The starting design is a 116-residue nanobody modelled against a thioredoxin family protein from an unclassified Haladaptatus. All structures and binding changes described here are computer predictions, not measurements. Residues are numbered sequentially along each chain, not by an antibody convention.

Target: MTVTLKDFYADWCGPCKTQDPILDELEEDWGDVSFEKVNVDEEQDIANEYQVRSLPTLIIENDDGVVERFVGVTQREDIEAALEKASA

Starting nanobody: EVQLVESGGGLVQAGGSLRLSCAASGSISSIFRMGWYRQAPGKQRVVVASIDSGGNTDYSNSVKGRFTISRDNAKNTVYLQMNSLKPEDTAVYYCWLADSNFTMYWGQGTQVTVSS

The binder gathers Phe32 and Arg33 of CDR1 and Trp96, Ala98, Phe102 and Met104 of CDR3 around the target's Trp12. Phe102 and Met104 also form main-chain hydrogen bonds with target Leu55 and Arg53, respectively, and Thr103 hydrogen-bonds to target Ser54. In the framework, Tyr37 and Val47 meet target Asp41, while Arg45 rests against target Gln44. Each mutant is built on and compared with the template, the best design up to that point.

## W96Q+A98Y

Binder Trp96 and Ala98, both in CDR3, lie against target Trp12. W96Q+A98Y is likely a large improvement in predicted binding, and it becomes the template. Tyr98 reaches target Trp12 and Leu55, while Gln96 only grazes target Gln44. The framework gains contacts with target Asp41, Glu42 and Asp45, although Thr103 loses its hydrogen bond and Met104 leaves Trp12. Moving the aromatic bulk from position 96 to 98 may cover the hydrophobic patch better, but neither mutation can be credited alone.

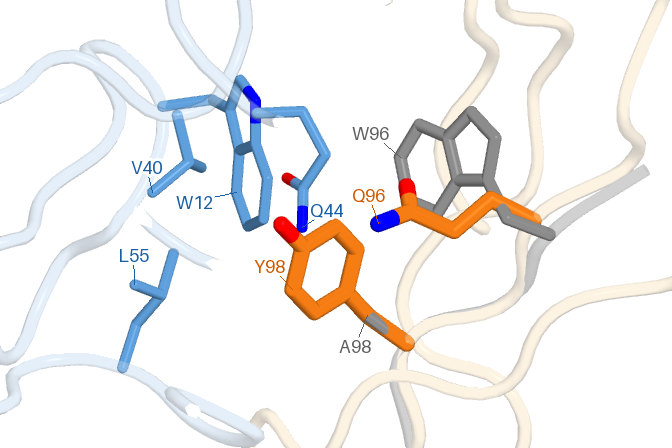
W96Q+A98Y beside target Trp12, Val40, Gln44 and Leu55, with old side chains in gray, new ones in orange and target residues in blue. Only one of the repeated predictions is pictured each time, with dashes for its possible hydrogen bonds; a bond that most other predictions lack is treated as absent in the text.

## F32V

Phe32 in the binder's CDR1 leans on target Trp12. With F32V in place, the binder appears in the model to match the template, which is kept. Val32 has no persistent contact with the target, suggesting that the ring's contact with Trp12 is dispensable.

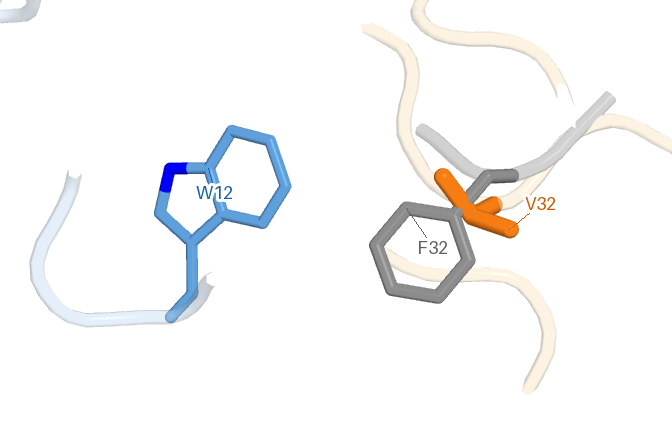
F32V with target Trp12.

## F32W+T103I

Binder Phe32 touches target Trp12, while Thr103 in CDR3 only brushes target Arg53 and Ser54. Should the binder carry F32W+T103I, its predicted affinity will fall sharply. The model cannot place this mutant with confidence. Both side chains grow and could crowd the interface, but their effects cannot be separated.

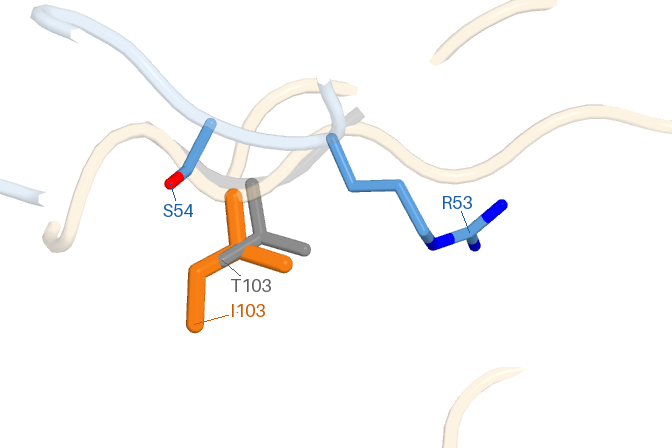
The T103I mutation with target Arg53 and Ser54.

## F102R

Phe102 in CDR3 covers target Trp12, Cys13, Pro15 and Leu55, and its main chain bonds to that of Leu55. With F102R installed, the design is expected to prove a far inferior binder. No reliable binding geometry emerges. A flexible, charged arginine is probably a poor replacement for a flat ring on this largely nonpolar surface.

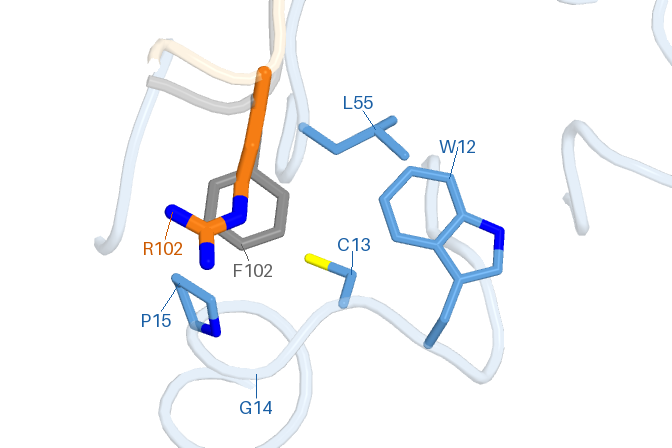
F102R with target Trp12, Cys13, Pro15 and Leu55.

## T103Y

Binder Thr103 makes only glancing contact with target Arg53 and Ser54. The T103Y variant is predicted to bind about as well as the template and is not adopted. Tyr103 lies against Arg53, but this contact at the rim of the interface seems to add little.

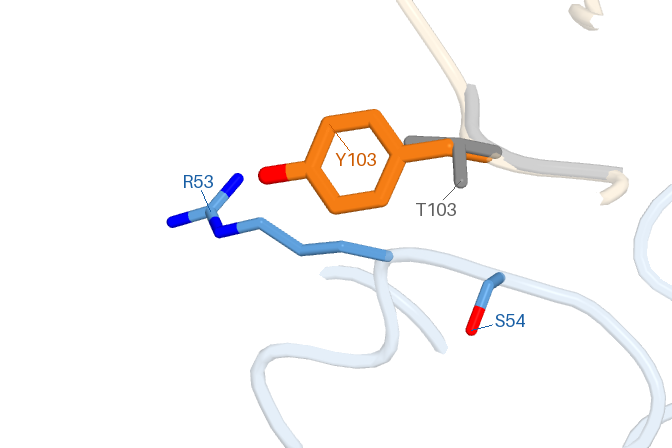
T103Y with target Arg53 and Ser54.

## F102W

The ring of binder Phe102 sits on target Trp12, Cys13, Pro15 and Leu55. F102W is likely a major setback for computed binding. Trp102 keeps these partners and the main-chain bond, and Met104 gains target Val52, but framework contacts with target Glu42, Gln44 and Asp45 disappear. The larger ring may lever the framework away, so aromatic character alone does not appear sufficient here.

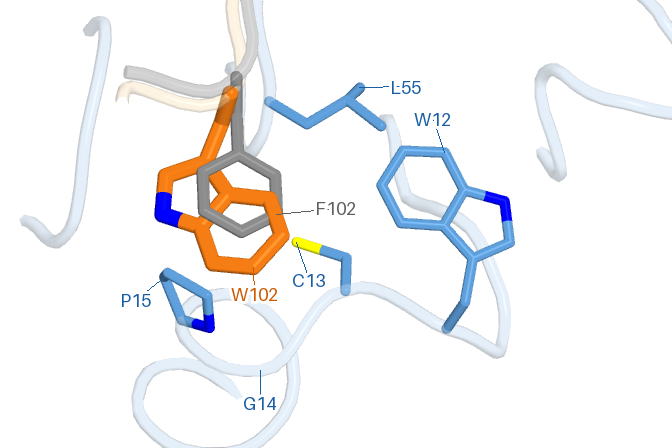
F102W with target Trp12, Cys13, Pro15 and Leu55.

## F32N

Binder Phe32 rests on target Trp12. With F32N in place, the binder appears to underperform the template in the model. Asn32 makes no lasting target contact, and the hydrogen bond from binder Gln39 to target Asp45 is lost. Valine also gives up Trp12, yet without penalty, so the cost may come from asparagine's polarity or its effect on the loop.

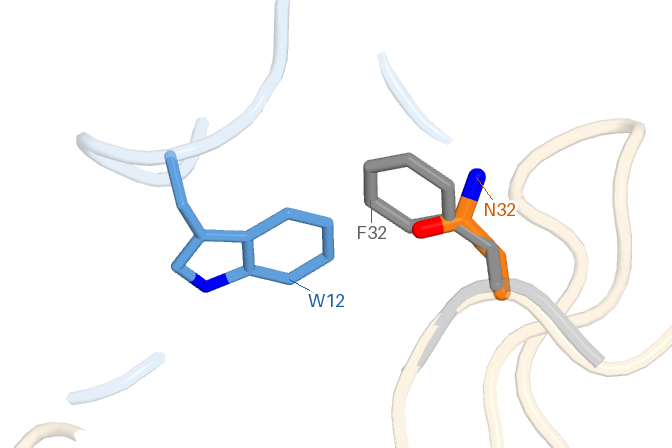
F32N with target Trp12.

## R33K+Y98N

Binder Arg33 in CDR1 lies against target Trp12, and Tyr98 spans target Trp12 and Leu55. Should the binder carry R33K+Y98N, its computed affinity will drop steeply. The predicted complex is too uncertain to assign contacts. The mutations remove a guanidinium group and a ring, both flat surfaces suited to lying against tryptophan, and either loss could be responsible.

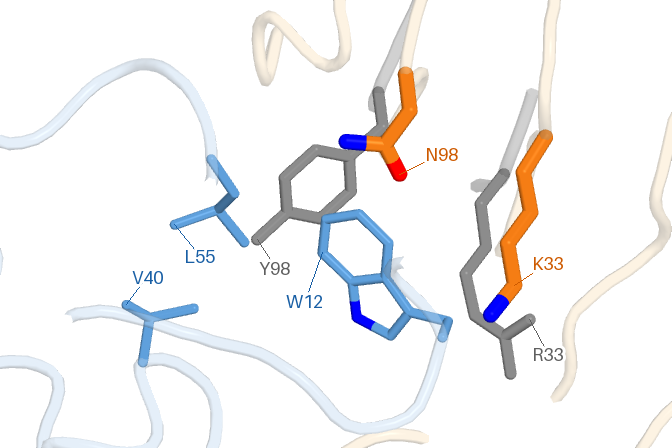
R33K+Y98N with target Trp12, Val40 and Leu55.

## M34R

Met34 in the binder's CDR1 has no regular contact with the target. With M34R installed, the design is predicted to prove a superior binder, and it becomes the template. Arg34 also stays clear of the target, so contacts do not explain the gain. An indirect effect on CDR1 shape or on charge is possible.

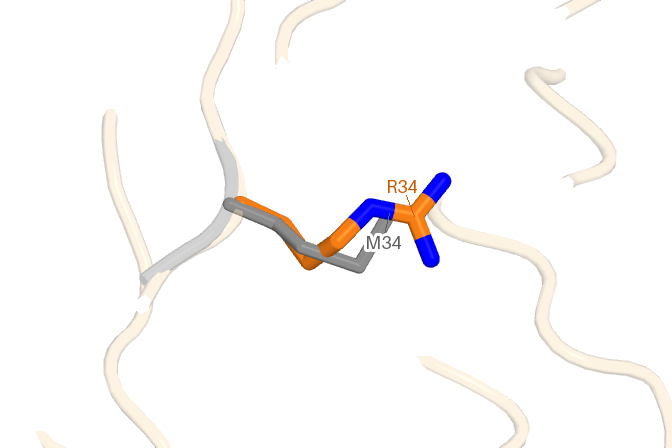
M34R, with no target residue near enough to be drawn.

## Y98R

Binder Tyr98 bridges target Trp12 and Leu55. The Y98R variant binds much worse in the prediction and has no well-defined placement. This single mutation shows how much the template depends on position 98, where arginine probably brings charge onto a hydrophobic patch without matching the ring's fit.

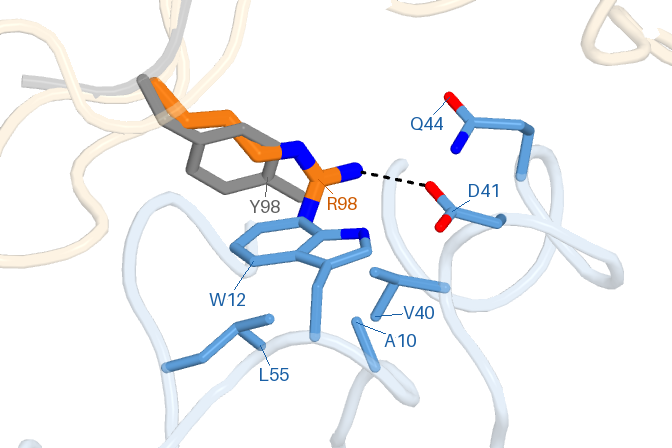
Y98R with target Trp12, Val40, Asp41, Gln44 and Leu55.

## M104L

Met104 in CDR3 touches target Val40, Arg53 and Leu55, with a main-chain hydrogen bond to Arg53. M104L is likely an improvement in modelled binding and is carried forward. Leu104 keeps Arg53, Leu55 and the bond, exchanging Val40 for Trp12 as the binder shifts position. Binder Tyr37 now presses against target Asp41, and binder Gln44 and Arg45 gain contacts with the target's own Gln44. Binder Phe32, Gln39 and Gln44 let go of target Trp12, Asp45 and Glu43, respectively. The branched, less flexible leucine may seat more snugly between Trp12 and Leu55.

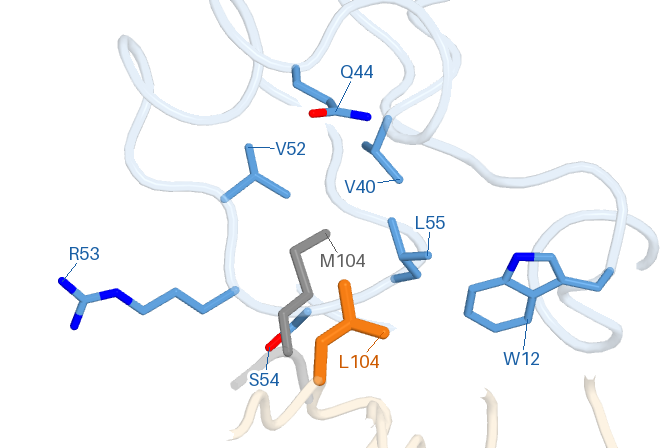
M104L with target Trp12, Val40, Arg53 and Leu55.

## R33N

Binder Arg33 lies against target Trp12. With R33N in place, the binder appears to fall short of the template in predicted affinity. Asn33 still touches Trp12, but its short, neutral side chain presumably offers less surface and cannot make a cation–π interaction with the ring.

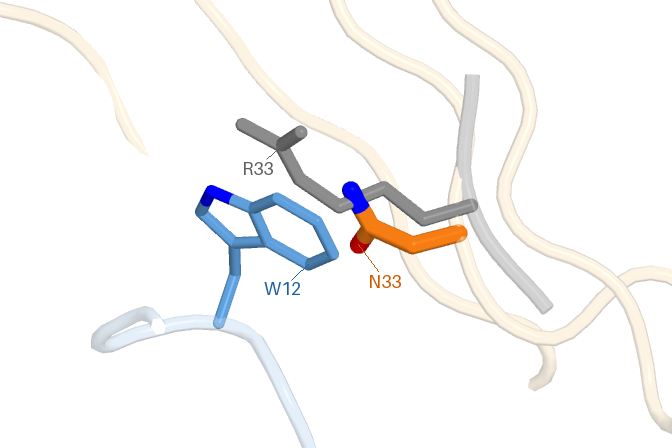
R33N with target Trp12.

## T103Y on the updated template

Binder Thr103 still only skims target Arg53 and Ser54. Should the binder carry T103Y, its predicted affinity will hold steady, so the template stays. Tyr103 now rests on Ser54 rather than Arg53. A neutral result in both backgrounds suggests that this side chain is peripheral.

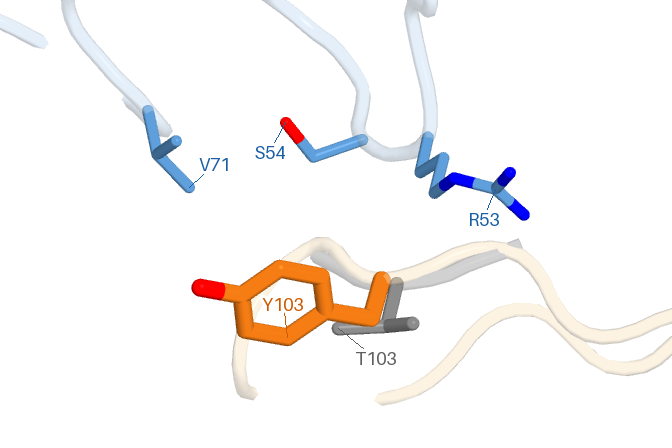
T103Y with target Arg53, Ser54 and Val71.

## Y98L+F102M

In the current template, Tyr98 contacts target Trp12, Cys13 and Leu55 and hydrogen-bonds to the Leu55 backbone. Binder Phe102 lies on target Pro15 and Gly72, keeping its own main-chain bond to Leu55. With Y98L+F102M installed, the design is expected to prove a much weaker binder. The model finds no convincing arrangement. Both replacements are hydrophobic, so ring shape or the tyrosine's hydrogen bond may be what is missing, although the loss cannot be assigned to one position.

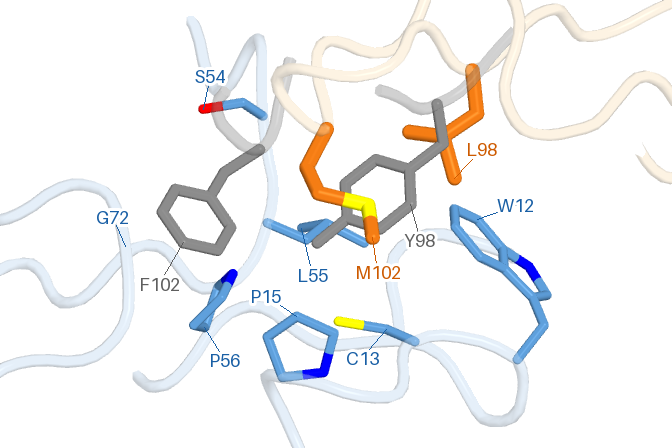
Y98L+F102M with target Trp12, Cys13, Pro15, Leu55 and Gly72.

## F102L+L104E

Binder Phe102 covers target Pro15 and Gly72, and Leu104 contacts target Trp12, Arg53 and Leu55. The F102L+L104E variant is computed to bind far worse, and its position on the target is uncertain. Burying a carboxylate beside Trp12 and Leu55 is plausibly costly, but the lost ring at 102 may also contribute.

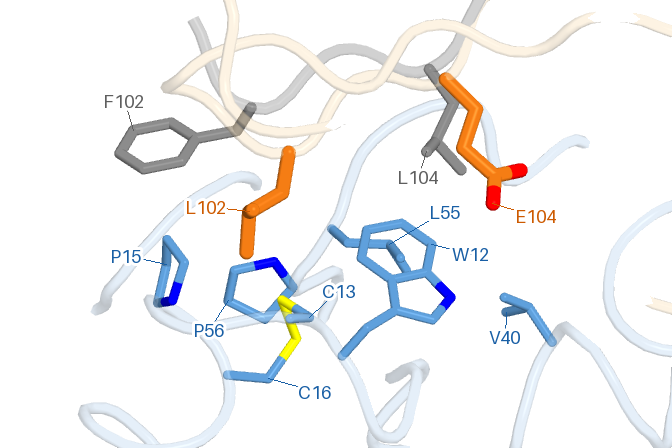
F102L+L104E laid onto the template's pose, with target Trp12, Pro15, Val40 and Leu55.

## Q96R

Gln96 in the binder's CDR3 now sits against target Trp12. Q96R is likely a severe setback for predicted binding. No trustworthy complex results. Although target Asp41 is nearby, the longer, charged side chain may not fit this space.

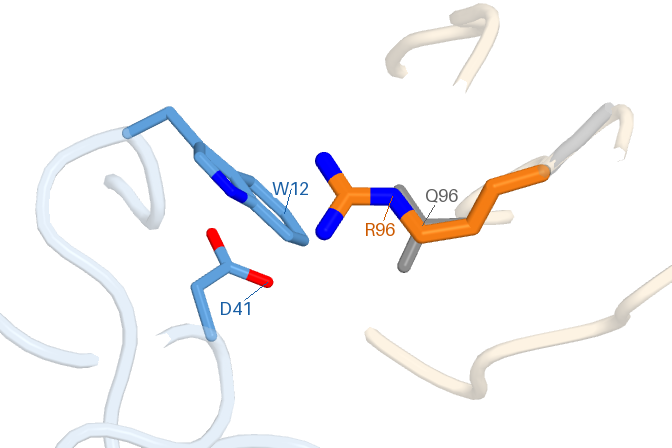
Q96R laid onto the template's pose, with target Trp12 and Asp41.

## Q96K

Binder Gln96 offers target Trp12 a neutral, unbranched side chain ending in an amide. With Q96K in place, the modelled binder appears to trail the template by a wide margin. Its placement is again unresolved. Lysine is slimmer than arginine, which suggests that charge or length matters beyond simple bulk.

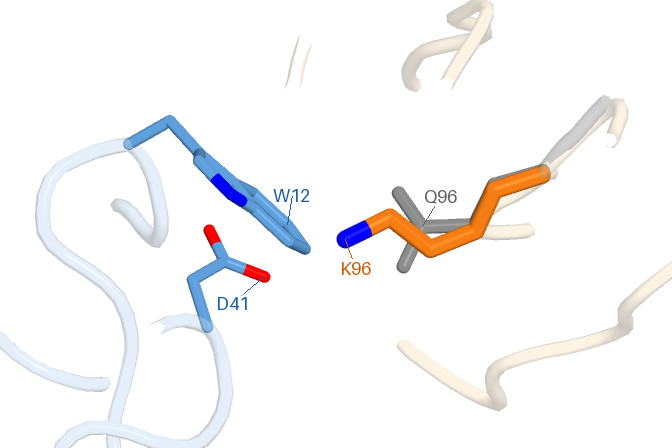
Q96K laid onto the template's pose, with target Trp12 and Asp41.

## Q96V

This mutation also replaces binder Gln96, next to target Trp12. Should the binder carry Q96V, its expected affinity will fall greatly. The model settles on no dependable geometry. Valine is small and uncharged, so charge cannot explain every loss here, and the site seems to favor glutamine's particular reach and polarity.

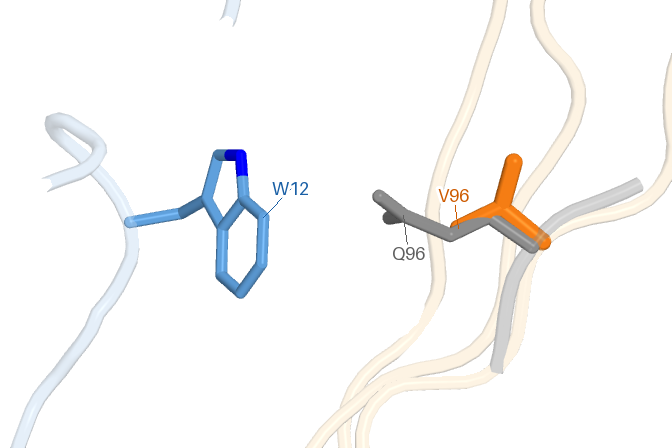
Q96V laid onto the template's pose, with target Trp12.

## R33N+Y98V

Binder Arg33 and Tyr98 both contact target Trp12, and Tyr98 also engages target Cys13 and Leu55. With R33N+Y98V installed, the design is predicted to prove a far poorer binder, and it cannot be reliably positioned. R33N alone causes a smaller loss on this template, so removing the tyrosine probably adds substantial damage.

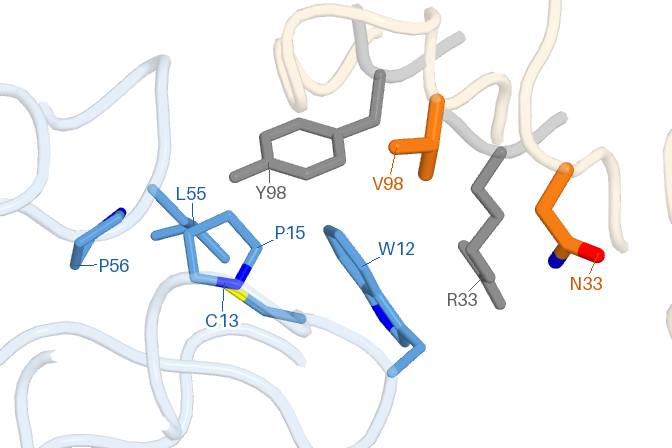
R33N+Y98V with target Trp12, Cys13, Pro15 and Leu55.

## Resulting design and target preferences

The best design carries M34R+W96Q+A98Y+M104L. It is predicted to bind far better than the start, with a confidently modelled interface.

Final nanobody: EVQLVESGGGLVQAGGSLRLSCAASGSISSIFRRGWYRQAPGKQRVVVASIDSGGNTDYSNSVKGRFTISRDNAKNTVYLQMNSLKPEDTAVYYCQLYDSNFTLYWGQGTQVTVSS

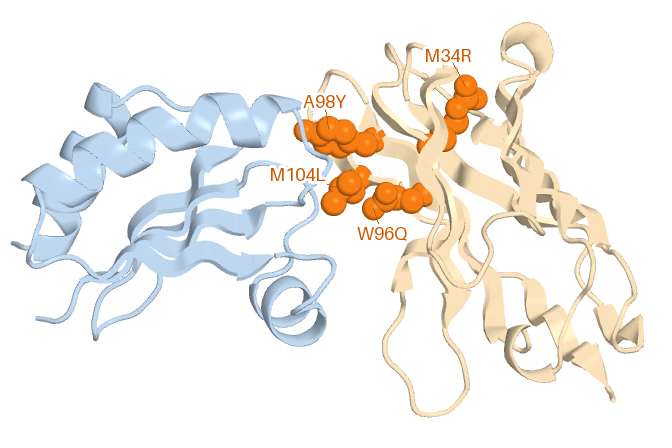
The final complex, with the target in pale blue, the binder in pale orange and side chains that differ from the start as orange spheres.

The predictions favor a binder that surrounds target Trp12 with arginine at 33, glutamine at 96, tyrosine at 98 and leucine at 104. Tyr98 also hydrogen-bonds to the target's Leu55 backbone, while Phe102 supplies a ring of suitable size over target Pro15 and Gly72. Main-chain bonds from binder 102 and 104 to target Leu55 and Arg53 secure CDR3, and framework Tyr37, Gln44 and Arg45 hold the target's Asp41, Glu42 and Gln44.

Arginine is favored at binder position 34 for reasons the contacts do not reveal. Position 103 accepts threonine or tyrosine, and position 32, which finishes against target Pro15, tolerates valine better than asparagine in an earlier template. The predictions argue against positive charge at 96, 98 or 102, valine at 96, tryptophan at 102 and asparagine at 33. On the weaker evidence of paired mutations, they also disfavor small or aliphatic replacements for the rings at 98 and 102, and an acid at 104.